# Mutating a nanobody against acetolactate synthase

The target is acetolactate synthase, possibly a single domain of it: MKLAAALVLAATPALAIDVPSGQPVDLQEVLVDEIGAETWLRFRFTAPQIARDGGHIGHAQAGPDMAFLCDTLVIPYMAQYALAGDMIVISLADRVTEFGAVDPDATQFFEAFRVNGDTCIWEAL

The starting binder is a 116-residue nanobody: QVQLQESGGGLVQAGGSLRLSCVASGRSLSDFVMVWFRQAPGKERKFVAAIVRTRTYYAESVKGRFTISRDNAKNTVHLQMNSLKPEDTAVYYCHSFNKRLNLSYWGKGTQVTVSS

Backbone model:
Amino acid sequence: MKLAAALVLAATPALAIDVPSGQPVDLQEVLVDEIGAETWLRFRFTAPQIARDGGHIGHAQAGPDMAFLCDTLVIPYMAQYALAGDMIVISLADRVTEFGAVDPDATQFFEAFRVNGDTCIWEAL
Amino acid sequence: QVQLQESGGGLVQAGGSLRLSCVASGRSLSDFVMVWFRQAPGKERKFVAAIVRTRTYYAESVKGRFTISRDNAKNTVHLQMNSLKPEDTAVYYCHSFNKRLNLSYWGKGTQVTVSS
């Protein structure tokens, strides 16, 4: 069984989130998920424009967006809240979803990273 | 007082090149994300390029033609724009932010006009 806890602070500071694709992105929640001896931090965002219906952002454009979020938002967030993790998982969903719930209408992309100093290094899962 | 000042804009023929500079004063921005945005007449501001430490990011429409770089010793970020097209015509804004410090700065913009 995996422990996932919504950690924390509902509000990030009031800087706009801009990503390379130009799509709107908002942070939904941050979860701490323990998998074996590792700690995985899950940063879950909403991104309406990835929707299969009505959206136009595919994984090819969303990938760089997630890497940019890792470098510019996640690293500072971890430092601010004294979070540590062995793996960072960033997800985009076209709507608010509950972690672990099945929603067949929702579109979701994700990428995983390890932190090296102040930089996120993409990991194939 | 932190100020960002863009320079290097102007009129250029399609296929030409320009190099934009953004010089920061008032504090070192070496730990800040540096971003170029552009805004064409009647349109929303759009992301062009960003540099985070040494990693670079580009909008799809400029990838392969534009190069962002920074010189931390001079507190300056550059945007080298090659193979310019009329659709690159816009006011280009330099933006800097650090989410850990909750700080954000904008330049006044520099006009780039690409004639056909």

The site combines a target loop containing Asp18 and Pro20, a helical stretch from Pro64 to Tyr81, and a segment from Asp118 to Cys120 that enters a strand. Target Phe68 offers a hydrophobic surface, while Asp71 and Asp118 supply negative charge. Numbering runs sequentially along each chain, without an antibody scheme.

All structures and binding effects here come from computation rather than measurement. Each variant mutates the template, meaning the best binder so far.

Variant 1. Arg100Leu changes a CDR3 residue that only grazes target Pro76, Ala79 and Gln80. The mutation is predicted to strengthen binding and enters the template. Leu100 rests against target Gln80, suggesting that a compact nonpolar side chain suits this helical surface better than a long charged one.

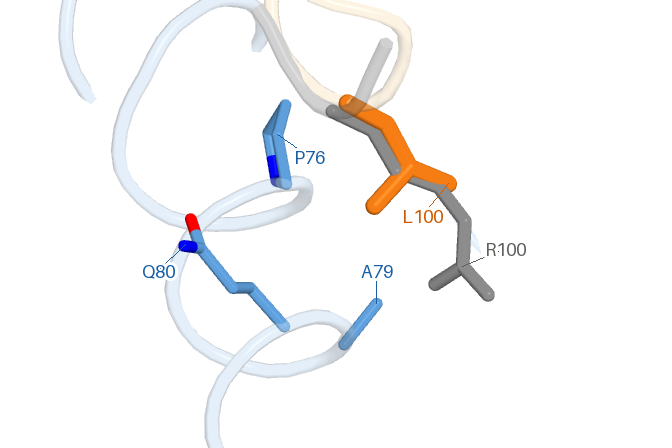
Arg100Leu, with the old side chain gray, the new one orange, and target Pro76, Ala79 and Gln80 blue. Dashes in these pictures mark polar contacts in a single prediction; the text counts only contacts that most of the models share.

Variant 2. Arg55Pro, Tyr57Lys and Lys99Arg come together. In CDR2, Arg55 forms a salt bridge with target Asp71 and hydrogen-bonds to the Cys120 backbone. Tyr57 lies against target Pro20, Ala67 and Phe68, hydrogen-bonding to Asp71 and the Ala67 backbone. In CDR3, Lys99 touches target Pro76. Predicted affinity is much lower, and no reliable binding arrangement emerges. Losing the CDR2 network is a plausible cause, though the mutations cannot be separated.

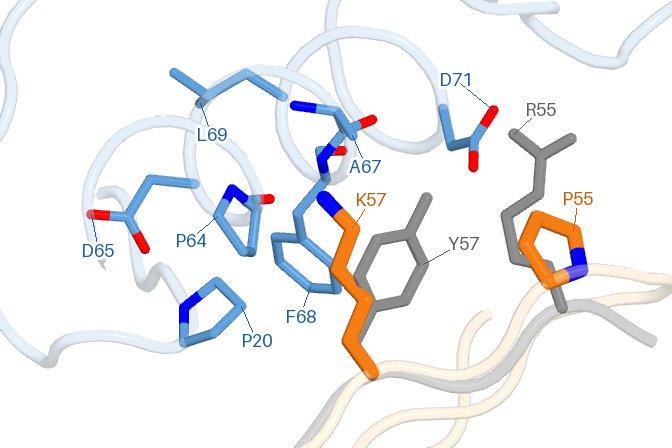
Tyr57Lys and Arg55Pro laid onto the template's pose, near target Pro20, Ala67, Phe68 and Asp71.

Variant 3. Val52His replaces a CDR2 residue nestled against target Phe68 and Thr72. The modelled interface deteriorates sharply, leaving the binder's placement uncertain. A larger, polar ring probably fits this space poorly.

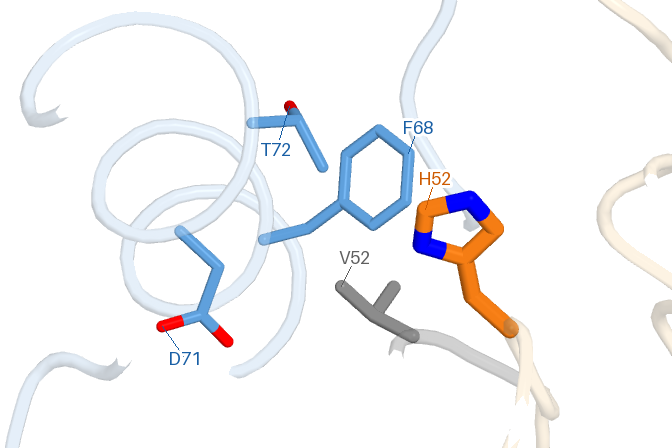
Val52His beside target Phe68, Asp71 and Thr72.

Variant 4. Tyr58Asp, Phe97Gly and Lys99Arg alter residues that respectively skim target Pro20, lean on Thr72 and touch Pro76. Together they are predicted to weaken binding greatly. The binder shifts: Asp58 still skims target Pro20, Gly97 has no stable partner, and Arg99 reaches target Ile17 and the Ala16 backbone. Binder Leu100 also meets target Tyr77. These gains apparently cannot offset the disruption.

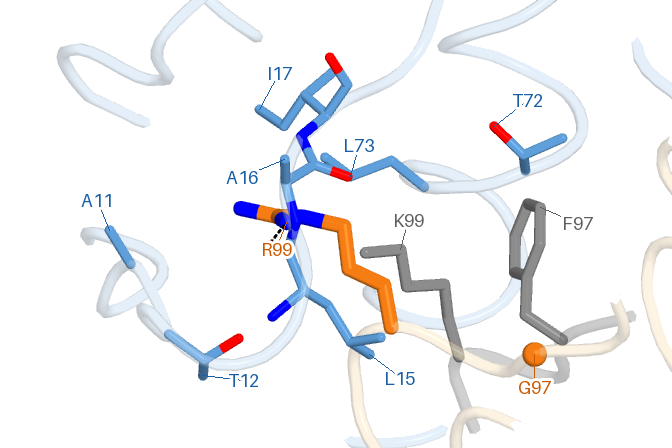
Lys99Arg and Phe97Gly near target Ala16, Ile17 and Thr72.

Variant 5. Ala59Trp enlarges a CDR2 residue that hardly reaches target Pro20. Predicted affinity is far lower. Trp59 does lie against target Pro20 and Ser21, so the contacts alone do not explain the loss.

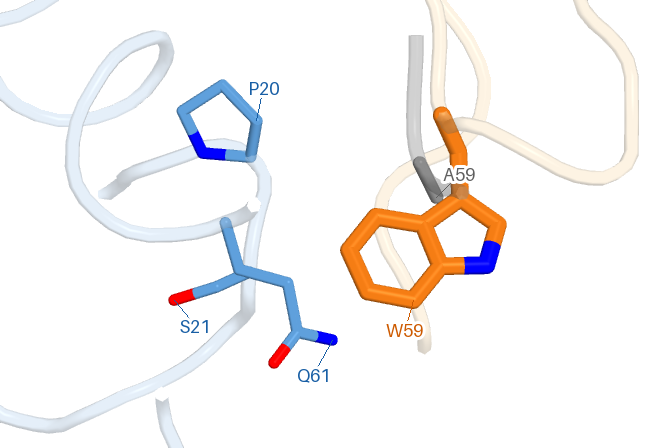
Ala59Trp with target Pro20, Ser21 and Gln61.

Variant 6. Arg55Lys, Tyr57Gly and Leu100Phe replace the CDR2 partners of target Asp71 and the leucine beside target Gln80. The combination is predicted to diminish binding severely, and no dependable pose results. Glycine removes the ring that covers target Phe68, a likely cost that is not isolated here.

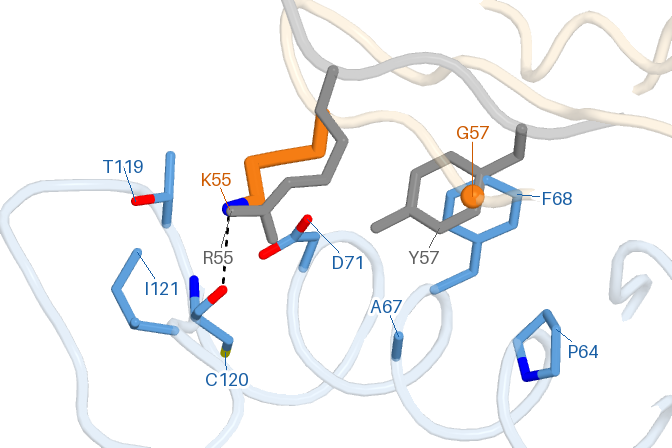
Tyr57Gly and Arg55Lys near target Ala67, Phe68, Asp71 and Cys120.

Variant 7. Arg55Trp changes only the arginine that links target Asp71 and the Cys120 backbone. The modelled interface deteriorates greatly, with no convincing placement of the binder. A bulky, mostly nonpolar ring seems a poor partner for these polar groups.

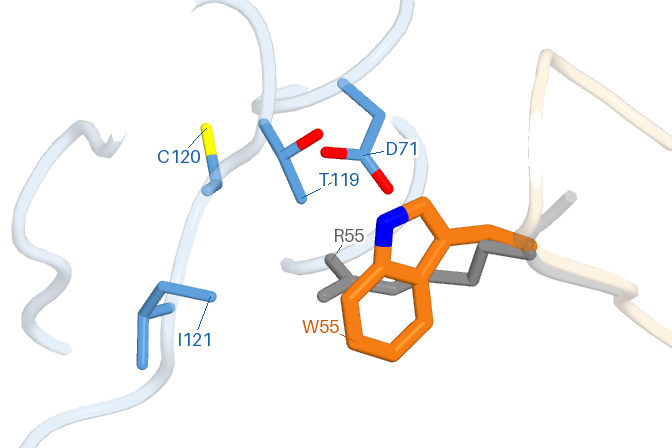
Arg55Trp laid onto the template's pose, beside target Asp71, Thr119 and Cys120.

Variant 8. Val52Ile adds a single carbon to the side chain resting on target Phe68 and Thr72. Predicted affinity is much lower, and the complex cannot be modelled with confidence. Taken with the histidine result, this suggests a tight size limit, even when hydrophobic character is preserved.

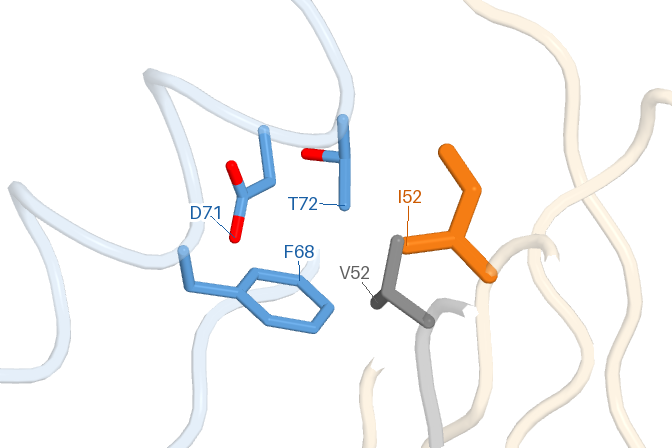
Val52Ile beside target Phe68, Asp71 and Thr72.

Variant 9. Tyr57Gln exchanges the residue touching target Pro20, Ala67, Phe68 and Asp71 for a flexible amide. This is predicted to weaken binding drastically, leaving no trustworthy pose. Glutamine can hydrogen-bond, but probably lacks tyrosine's reach and broad packing face.

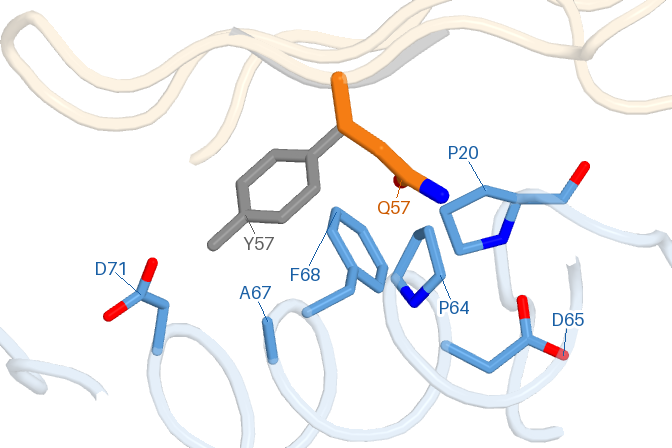
Tyr57Gln laid onto the template's pose, near target Pro20, Ala67, Phe68 and Asp71.

Variant 10. Phe97Ile replaces the CDR3 ring leaning on target Thr72. Predicted affinity is lower. Ile97 makes no lasting contact with the target, so the likely cost is packing lost with nothing gained elsewhere.

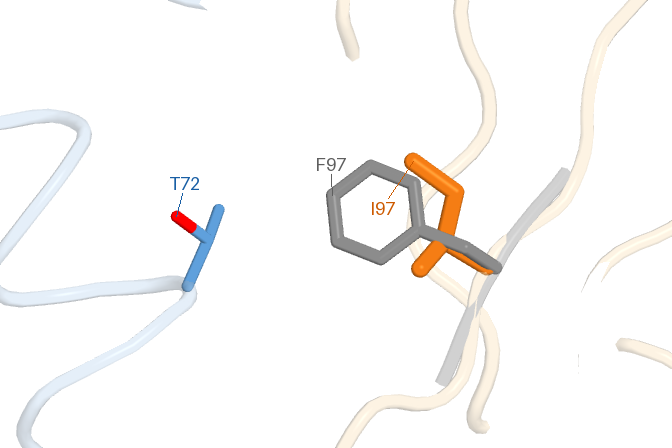
Phe97Ile with target Thr72.

Variant 11. Arg55Leu puts a hydrocarbon side chain where arginine engages target Asp71 and Cys120. It is predicted to diminish binding greatly, and the binder's position becomes uncertain. Leucine is smaller than tryptophan, so this result points beyond bulk to a need for polar bonding.

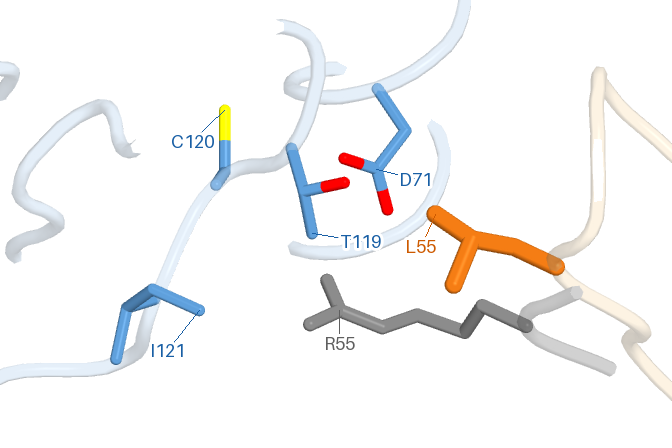
Arg55Leu near target Asp71, Thr119 and Cys120.

Variant 12. Ala50Gly, Arg55Lys and Tyr57Lys remove a methyl group touching target Phe68 and replace the CDR2 partners of target Asp71. The modelled interface deteriorates severely, with no reliable pose. Although no single mutation can be blamed, positive charge alone seems insufficient near this aspartate.

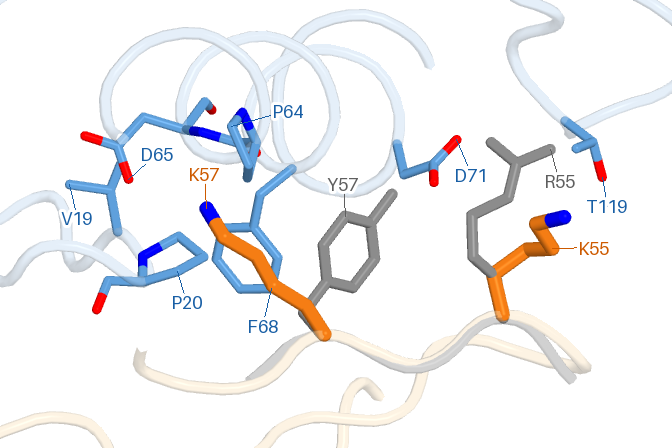
Tyr57Lys and Arg55Lys laid onto the template's pose, near target Pro20, Phe68, Asp71 and Thr119.

Variant 13. Ala59Ile, Phe97Thr and Lys99Tyr alter residues that respectively graze target Pro20, lean on Thr72 and touch Pro76. The set is predicted to boost binding, and all three join the template. Ile59 still grazes target Pro20 and Thr97 only brushes target Leu15 and Asp18, but Tyr99 settles against target Pro13 and Ile17 and hydrogen-bonds to the Asp18 backbone. Elsewhere, binder Arg53 gains hydrogen bonds to the target backbone at Asp71 and Asp118, binder His95 bonds to target Asp18, and binder Tyr57 leaves target Pro20. The new hold on the loop may outweigh losing Phe97, though the credit belongs to the combination.

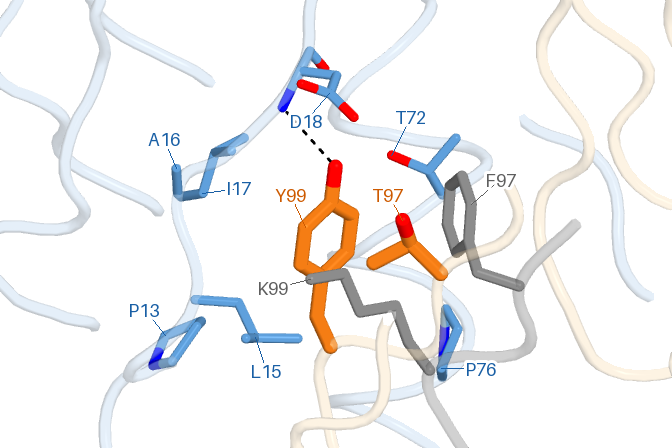
Lys99Tyr and Phe97Thr with target Pro13, Leu15, Ile17, Asp18, Thr72 and Pro76.

Variant 14. Arg53Asp reverses the charge of a CDR2 residue that forms a salt bridge with target Asp118 and bonds to the backbone there and at Asp71. Predicted affinity is far lower. Asp53 finds no steady partner, although binder Tyr99 picks up target Leu73. A short acid probably cannot replace those bonds and is repelled by the target's aspartates.

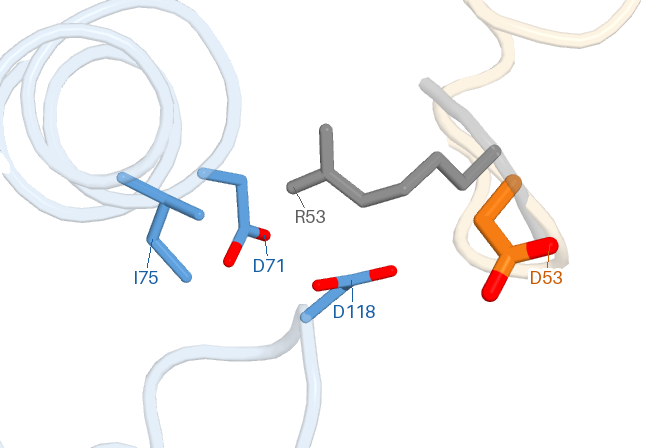
Arg53Asp near target Asp71, Ile75 and Asp118.

Variant 15. Arg55His replaces the arginine that pairs with target Asp71, touches Thr119 and bonds to the Cys120 backbone. Predicted affinity is essentially unchanged, and the template keeps arginine. His55 hydrogen-bonds to target Asp71 and lies against it and Thr119, while binder Arg53 takes up a salt bridge with that aspartate. This may explain why histidine is tolerated, whereas leucine and tryptophan, on an earlier template, are not.

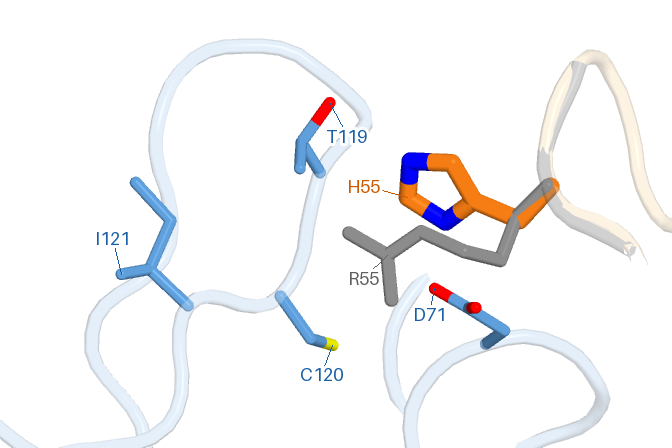
Arg55His beside target Asp71, Thr119 and Cys120.

Variant 16. Arg53Glu, Ile59Val and Leu100Phe change the partner of target Asp118, a residue skimming target Pro20, and the leucine now against target Pro76, Tyr77 and Gln80. The modelled interface deteriorates sharply. Glu53 brings negative charge close to target Asp118, Val59 has no stable contact, and Phe100 loses target Gln80. Binder Phe47 and Tyr57 release target Val19 and Ala67 respectively, while binder Tyr99 gains target Leu73. Charge repulsion would fit the Arg53Asp result, but the other mutations may contribute.

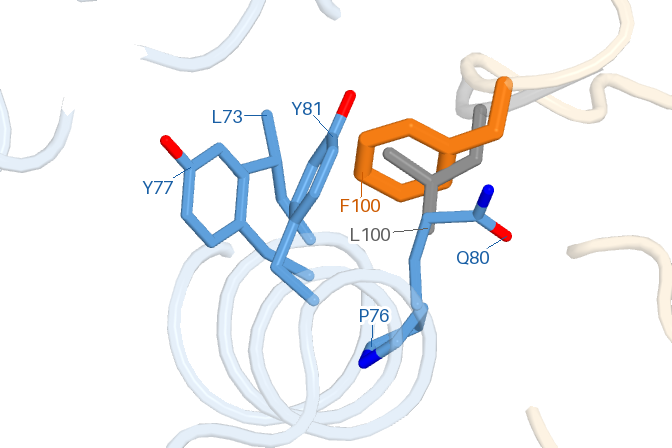
Leu100Phe with target Pro76, Tyr77 and Gln80.

Variant 17. Val33Thr swaps a methyl for a hydroxyl on a CDR1 residue touching target Thr72. Predicted affinity is higher, and this becomes the template. Thr33 hydrogen-bonds to target Thr72 and rests on Phe68, although binder His95 loses its bond to target Asp18. Threonine probably suits this partly polar spot by adding a bond while keeping valine's shape.

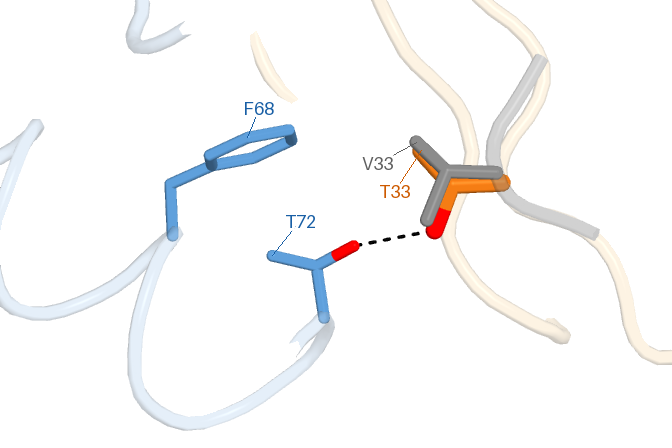
Val33Thr beside target Phe68 and Thr72.

Variant 18. Tyr99Ala trims a residue that contacts target Pro13, Leu15, Ile17 and Thr72 and bonds to the Asp18 backbone. It is predicted to weaken binding greatly. Ala99 merely brushes target Thr72. Binder Thr33 and Asn102 lose hydrogen bonds to target Thr72 and the Ala14 backbone respectively, and binder Leu100 leaves target Tyr77. The tyrosine therefore appears to brace the surrounding interface too.

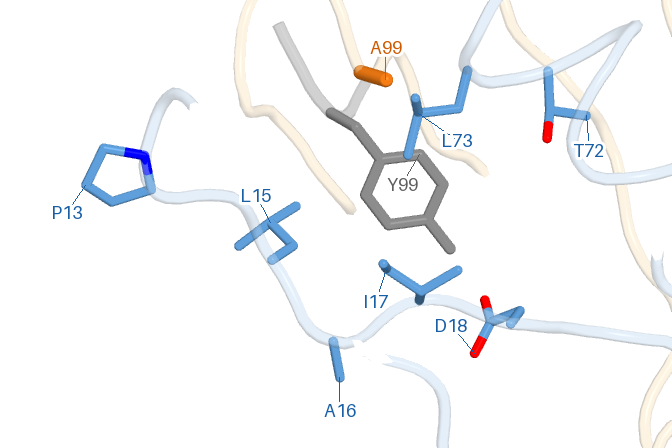
Tyr99Ala near target Pro13, Leu15, Ile17, Asp18 and Thr72.

The best design is variant 17, carrying Val33Thr, Ala59Ile, Phe97Thr, Lys99Tyr and Arg100Leu. Its interface is modelled with confidence, and its predicted affinity is far higher than the starting binder's.

Its sequence is: QVQLQESGGGLVQAGGSLRLSCVASGRSLSDFTMVWFRQAPGKERKFVAAIVRTRTYYIESVKGRFTISRDNAKNTVHLQMNSLKPEDTAVYYCHSTNYLLNLSYWGKGTQVTVSS

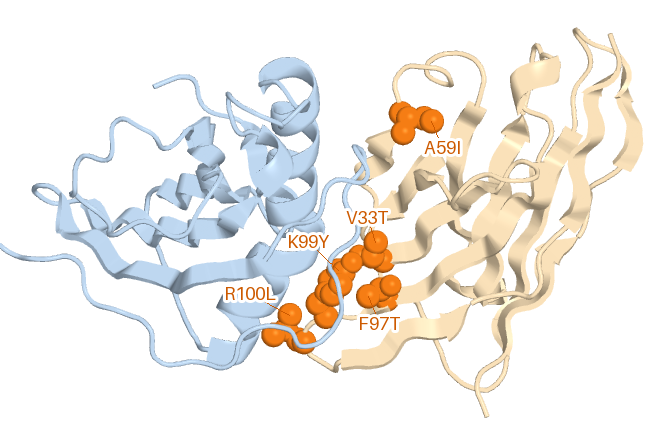
The final complex, with the target pale blue, the binder pale orange and side chains that differ from the start as orange spheres.

Against this target, the predictions favor a close fit around its Phe68 and Thr72, supplied by a compact hydroxyl-bearing Thr33, a small Val52 and an aromatic Tyr57 on the binder. The target's acidic patch prefers a positive Arg53 and a polar donor, arginine or histidine, at binder position 55. In CDR3, the models favor Tyr99 against the target loop and Leu100 against the helical surface, while framework Phe37 and Phe47 add loop contacts that no mutation tests. They disfavor acids at binder position 53, anything larger than valine at 52, nonpolar residues at 55, tryptophan at 59, and removal of the tyrosine at 57 or 99.